# A nanobody against a Janthinobacterium DUF2622 domain-containing protein

Target: MAYFTTRVELHGASAADYTLLHEKMEAMGFTDTIVGDNGVRFKMSPGEYNFEGTATIEQVGLAAKAAATQTNRNWAVFVSEAVKRSWEGLQII

Starting nanobody: QVKLQESGGGLVQPGGSLRLSCASSVPISRFIFMGWYRQAPGKQRELVAGIFLNGITEYADSVKGRFTISRDDAKNTVFLQMNSLTTEDTAVYYCNALGRSGRTFSFYWGQGTQVTVSS

Predicted structure:
């Protein structure tokens, strides 16, 4: 089980483009939520995605690129494999 | 049970062309990404060209304008047309596919085909 945080930035993009990105990221197995140790679910920051599963960082990166390309915008993708993650100020869902 | 088989490699002179084929034992519509990687002696394997499920392509800077990736879903085959070859293109070329099952990703690799560019 590996944990990844992925940031996708769309350049010159509208809110509608980010809505489309979200749909495509979900189709690839990413979520825009993260669950804390106490079981509470939080919404991640805009453009940030969680992936938890059996994968390499290269596989996760290609999947995120596959989603981003479908927006037809210039993009940047940044993937981190995480040992631990910490957050504050995220919206509880 | 996914098998990828490359063909079309060989010896060619500088300035020449080759067309590589990668046949899949399953429909290629099942893959979110297919690509050609290459590995020269003493170097790490690198992506040369890729094609995503939506048809968008990606190329290494060193091959842009010379190589073209394409797919034929009816034949379950991905092609790499390689033009204006130089000795720097000499490598073993591997077909690769990325599939997804639930929250698991899998890479599938072919056995590789040798491309040698020499005068």
């Amino acid at each position: 089980m590996a944990y990844f945080t992925t940031r996708v930035e769309l350049h010159g993009a509208s809110a509608a483009d980010y809505t489309l990105l979200h749909e495509k990221m979900e189709a690839m197995g990413f979520t825009d939520t993260i669950v804390g140790d106490n079981g509470v679910r939080f919404k991640m920051s805009p453009g940030e995605y969680n992936f938890e599963g059996t994968a390499t960082i290269e596989q996760v990166g290609l999947a995120a690129k596959a989603a981003a390309t479908q927006t037809n915008r210039n993009w940047a993708v940044f993937v981190s494999e995480a040992v631990k993650r910490s957050w504050e100020g995220l919206q509880i869902i | 049970q996914v098998k990828l088989q490359e063909s079309g490699g060989g010896l060619v002179q500088p300035g020449g062309s080759l067309r590589l084929s990668c046949a899949s034992s399953v429909p290629i519509s099942r893959f979110i990404f297919m690509g050609w990687y290459r590995q020269a002696p003493g170097k790490q394997r690198e992506l040369v060209a890729g094609i995503f499920l939506n048809g968008i392509t990606e190329y290494a800077d060193s091959v842009k304008g010379r190589f073209t990736i394409s797919r034929d879903d009816a034949k379950n085959t991905v092609f790499l047309q390689m033009n204006s070859l130089t000795t720097e293109d000499t490598a073993v070329y591997y077909c690769n596919a990325l599939g997804r099952s639930g929250r698991t990703f899998s890479f599938y690799w072919g056995q590789g085909t040798q491309v040698t560019v020499s005068s």

The site spans helical target residues A27, M28 and E58 to Q70, plus a neighboring strand. The nanobody initially meets it mainly with hydrophobic CDR side chains, and binder E58 forms a salt bridge with target K65. Numbering is sequential along each chain, without an antibody scheme.

All structures and binding outcomes here are computed, not measured. Each mutant is built from and compared with the baseline, the best design so far.

## I56V/S106D

Problem: Predict the consequence of I56V/S106D for target engagement.

Solution: Probably weaker engagement. Binder I56 in CDR2 rests on target T69, while binder S106 in CDR3 has no stable partner. The mutant has no reliable pose, and either the shorter valine or the new charge could be responsible.

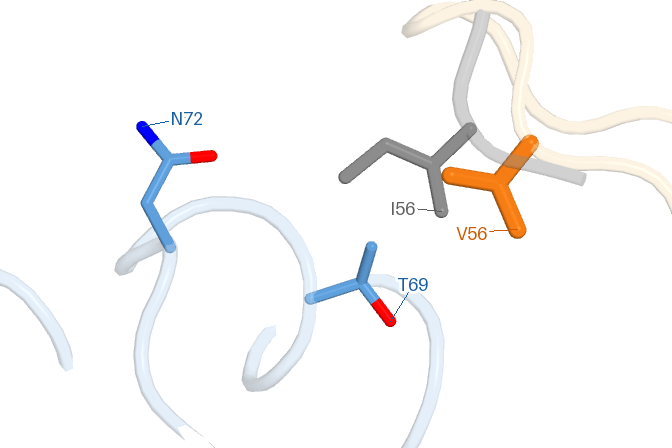
I56V near target T69 and N72, with the old side chain gray, the new one orange and target residues blue. Here and below, any dashes link polar atoms that lie close in one sampled model; a bond that most other predictions lack is treated as absent in the text.

## R100L

Problem: Identify the impact of R100L on binding strength.

Solution: Predicted strength increases greatly. In CDR3, arginine touches target A27 and hydrogen-bonds to its backbone, whereas leucine lies against target M28. Binder R103 and L100's other loop neighbors also settle: R103 and F105 gain backbone hydrogen bonds with target T54, and T104 packs against it. This reseating may matter more than leucine itself. R100L enters the baseline.

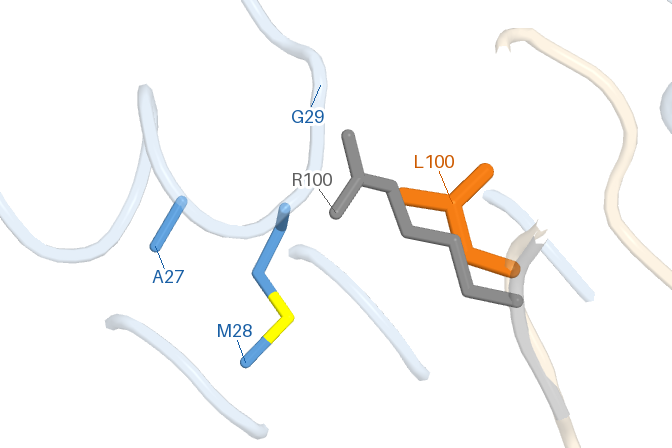
R100L beside target A27, M28 and G29.

## F52W

Problem: Does F52W reduce affinity?

Solution: Yes, predicted affinity falls sharply. Binder F52 in CDR2 lies against target K65 and A66. Tryptophan yields no dependable pose, perhaps because its double ring is too bulky for this helix face.

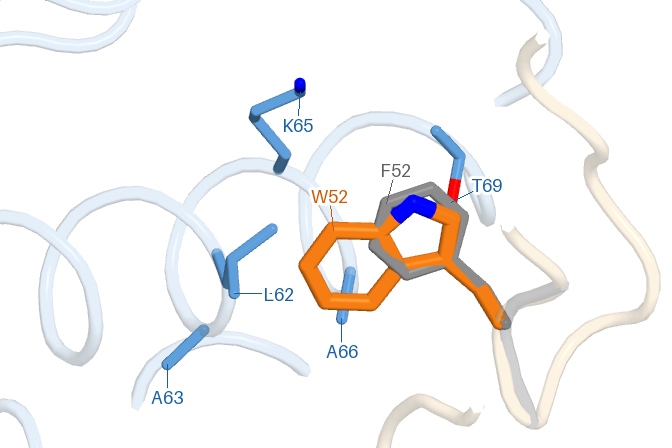
F52W overlaid on the earlier pose, near target L62, K65, A66 and T69.

## R103H

Problem: Determine whether R103H retains, exceeds or falls short of baseline binding.

Solution: It is predicted to fall far short. Binder R103 in CDR3 hydrogen-bonds to the backbone of target E52 and pairs backbones with T54. Histidine only grazes that strand and target G29, plausibly lacking arginine's reach.

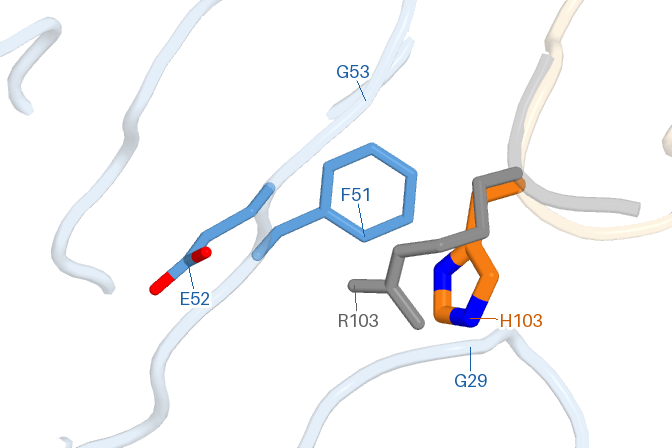
R103H near target G29, F51, E52 and G53.

## R103I

Problem: Estimate whether R103I improves, impairs or maintains binding.

Solution: It likely impairs binding severely, leaving no credible pose. Isoleucine's side chain cannot donate hydrogen bonds, so both replacements suggest that the target strand favors a long polar donor.

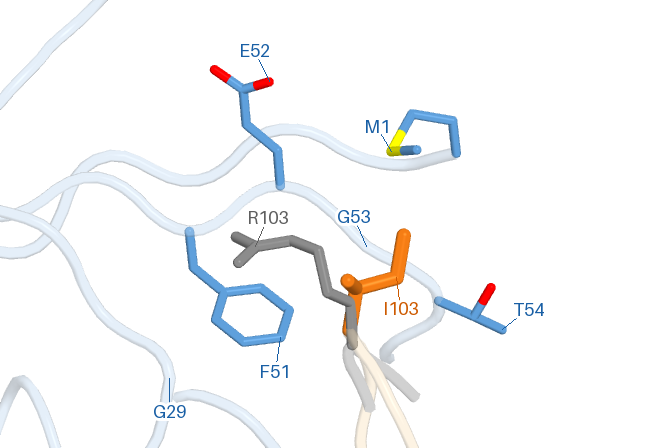
R103I overlaid on the earlier pose, near target G29 and F51 to T54.

## L98P

Problem: Would L98P hurt how this binder sticks?

Solution: Yes, it is predicted to hurt badly. Binder L98 in CDR3 covers target Q59 and L62. With proline no convincing pose emerges, possibly because it shortens the hydrophobic reach and constrains the backbone.

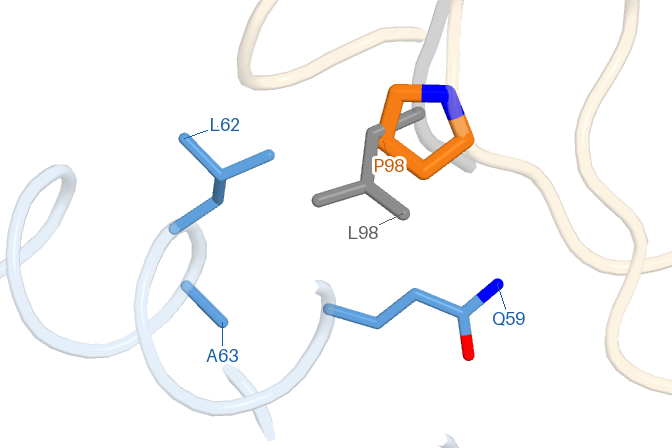
L98P overlaid on the earlier pose, near target Q59, L62 and A63.

## T104S

Problem: Predict how T104S affects engagement.

Solution: Probably much weaker engagement. Threonine in CDR3 sits against target T54, but serine merely brushes target A27 to G29 and F51. Binder R103 loses its backbone bond to T54 and binder L98 leaves target Q59, despite new hydrogen bonds from binder N54 to target T69 and N72. Threonine's methyl group may help position the loop.

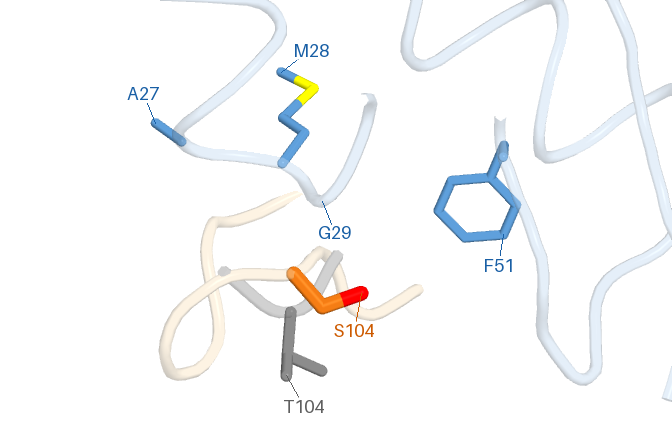
T104S near target A27, M28, G29 and F51, with the old binder overlaid on the new pose.

## F52M

Problem: Identify the impact of F52M on binding strength.

Solution: Predicted strength decreases steeply, and the pose becomes uncertain. Methionine is hydrophobic but flexible, and may not replace a flat ring against target K65 and A66.

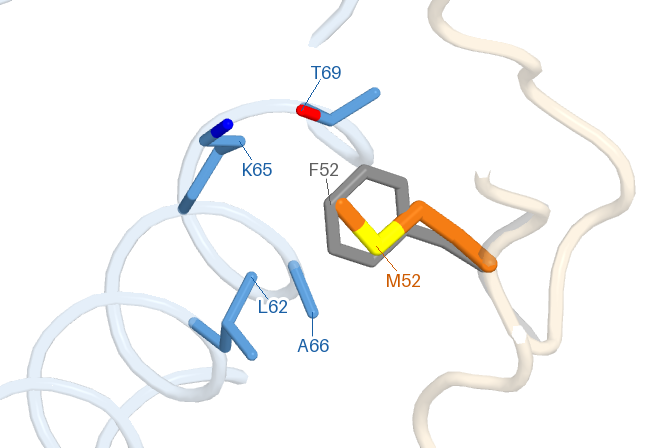
F52M near target L62, K65, A66 and T69.

## F52Y/N54S

Problem: Does F52Y/N54S reduce affinity?

Solution: No, predicted affinity increases. Tyrosine keeps the ring's contacts with target K65 and A66, reaches L62 and hydrogen-bonds to K65. Nearby in CDR2, asparagine touches target Q70, while serine also contacts and hydrogen-bonds to T69. Binder L53 now meets target Q70 too. Both hydroxyls suit this partly polar surface, but neither swap can be credited alone. Both join the baseline.

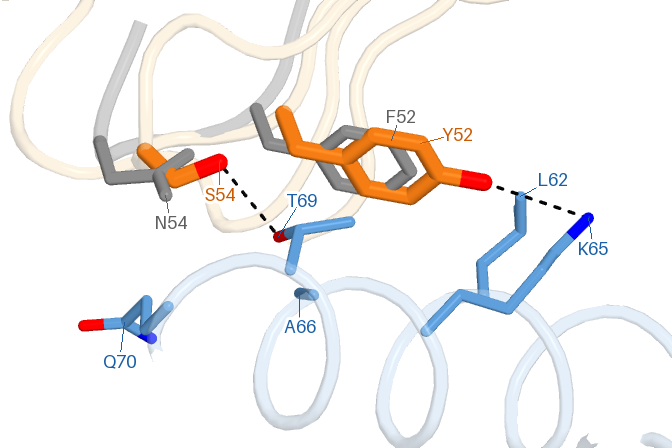
F52Y/N54S along target L62, K65, A66, T69 and Q70.

## L100H

Problem: Determine whether L100H retains, exceeds or falls short of baseline binding.

Solution: It roughly retains predicted binding. Histidine keeps leucine's contact with target M28 and hydrogen-bonds to its backbone. Small packing gains elsewhere may be offset by binder L53 leaving target Q70. The baseline keeps leucine.

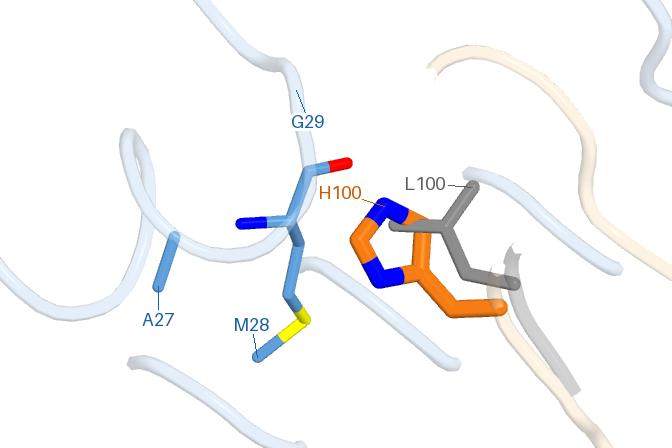
L100H beside target A27, M28 and G29.

## Y52I

Problem: Estimate whether Y52I improves, impairs or maintains binding.

Solution: It likely impairs binding greatly, with no trustworthy pose. Isoleucine lacks both the ring that covers target L62, K65 and A66 and the hydroxyl. Since phenylalanine is tolerated, the ring is probably the greater loss.

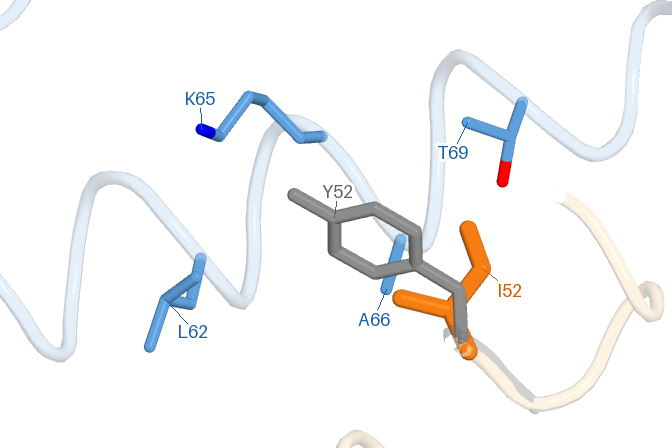
Y52I overlaid on the earlier pose, near target L62, K65, A66 and T69.

## L98K

Problem: Would L98K hurt how this binder sticks?

Solution: Yes, the expected damage is large, and the model finds no secure pose. Lysine would put a charge where leucine meets target Q59 and hydrophobic L62. Together with proline, it suggests a need for leucine-like nonpolar packing.

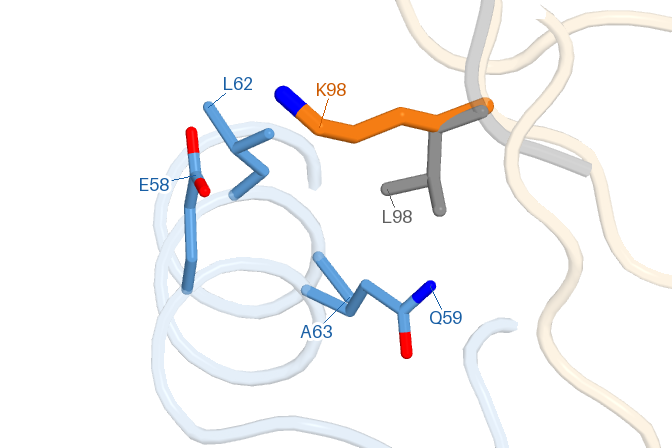
L98K overlaid on the earlier pose, near target E58, Q59, L62 and A63.

## F105L

Problem: Predict the consequence of F105L for engagement.

Solution: Probably stronger engagement. In CDR3, leucine keeps phenylalanine's contacts with target F51, A55, Q59, V60 and A63, and its backbone bond to T54. Binder I32 gains target A63. The smaller side chain may fit this largely hydrophobic pocket better, though the contacts change too little to say. F105L enters the baseline.

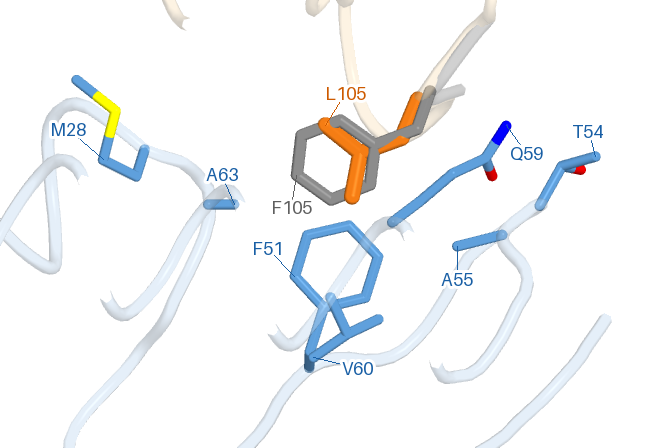
F105L among target F51, T54, A55, Q59, V60 and A63.

## L100F

Problem: Identify the impact of L100F on binding strength.

Solution: Predicted strength decreases sharply. Phenylalanine still touches target M28, but binder R103 loses its backbone bond to target T54 and binder L105 leaves target A63. The ring, bulkier than histidine's and stiffer than arginine, may displace CDR3.

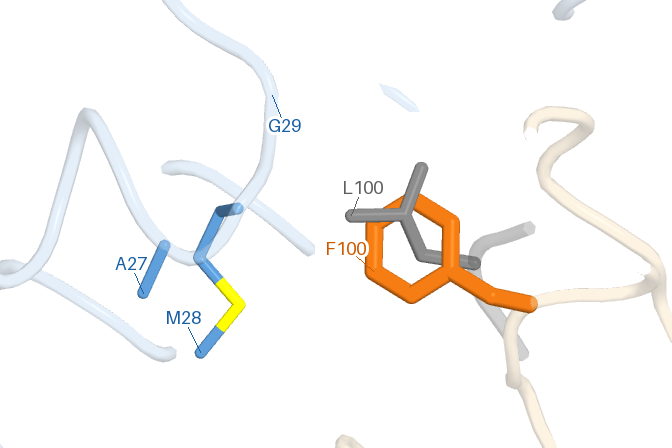
L100F beside target A27, M28 and G29.

## I32G/S54L

Problem: Does I32G/S54L reduce affinity?

Solution: Yes, predicted affinity decreases. Binder I32 in CDR1 packs against target M28 and A63, whereas glycine scarcely reaches the surface. Leucine at binder position 54 keeps target Q70 but loses T69 and the hydrogen bond. Binder Y52 and L53 also shed contacts. Either swap could explain the decline.

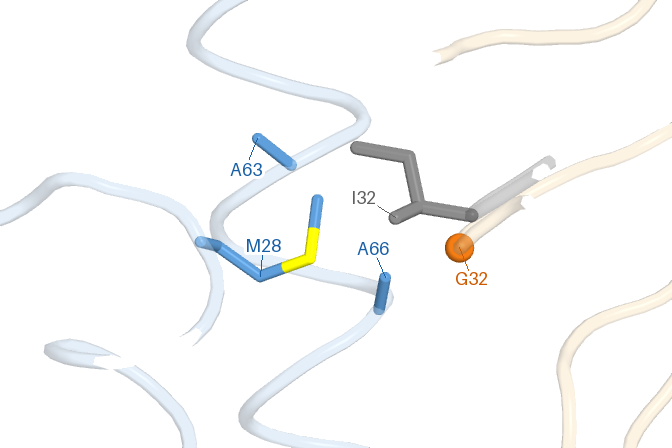
I32G near target M28, A63 and A66.

## L100R

Problem: Determine whether L100R retains, exceeds or falls short of baseline binding.

Solution: It roughly retains predicted binding. Arginine keeps target M28, adds G29 and hydrogen-bonds to the A27 backbone, while binder L105 leaves target A63. The backbone bonds to target T54 survive, so leucine's earlier advantage apparently depends on the surrounding sequence. The baseline keeps leucine.

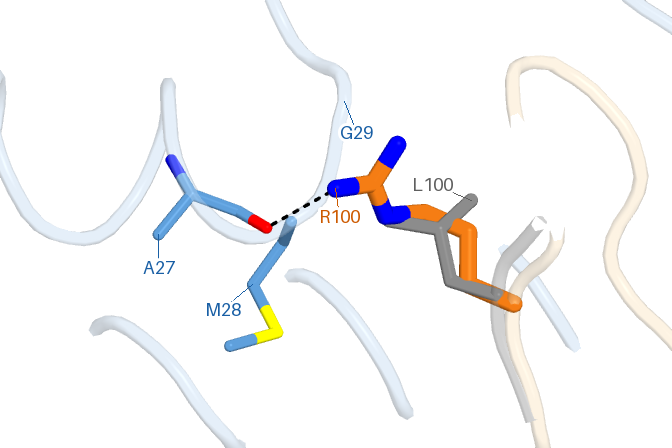
L100R beside target A27, M28 and G29.

## What the target wants

The best design carries F52Y/N54S/R100L/F105L and is predicted to bind far better than the start, with a confidently modelled interface.

Final nanobody: QVKLQESGGGLVQPGGSLRLSCASSVPISRFIFMGWYRQAPGKQRELVAGIYLSGITEYADSVKGRFTISRDDAKNTVFLQMNSLTTEDTAVYYCNALGLSGRTLSFYWGQGTQVTVSS

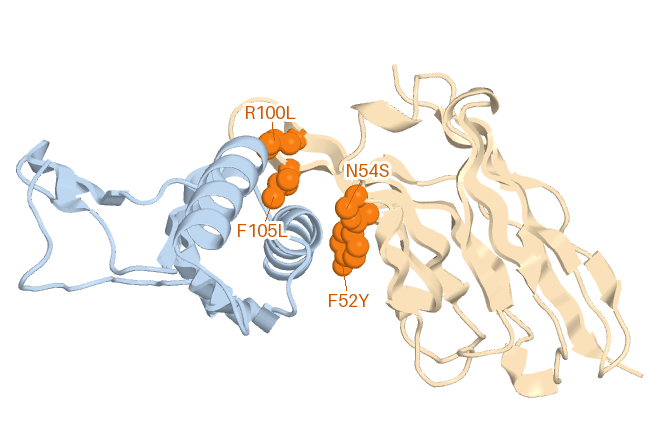
The final complex, with the target pale blue, the binder pale orange and the changed side chains as orange spheres.

The predictions favor a CDR3 that pairs its backbone with target T54, with arginine at binder position 103, threonine at 104 and leucine at 105 filling the pocket by target F51 and V60. Binder F33, L98 and F107 cover target L62, while binder I32 and L100 cover target M28. Position 100 also accepts histidine or arginine once CDR2 has changed.

Against the target helix from K65 to Q70, they favor a single aromatic ring at binder position 52, best as tyrosine paired with serine at 54. Binder I56 keeps its contact with target T69, and binder E58 its salt bridge with target K65.

The predictions disfavor tryptophan, methionine or isoleucine at binder position 52, proline or lysine at 98, phenylalanine at 100, histidine or isoleucine at 103, and serine at 104. Above all, they argue against swaps that pull CDR3 off the target strand.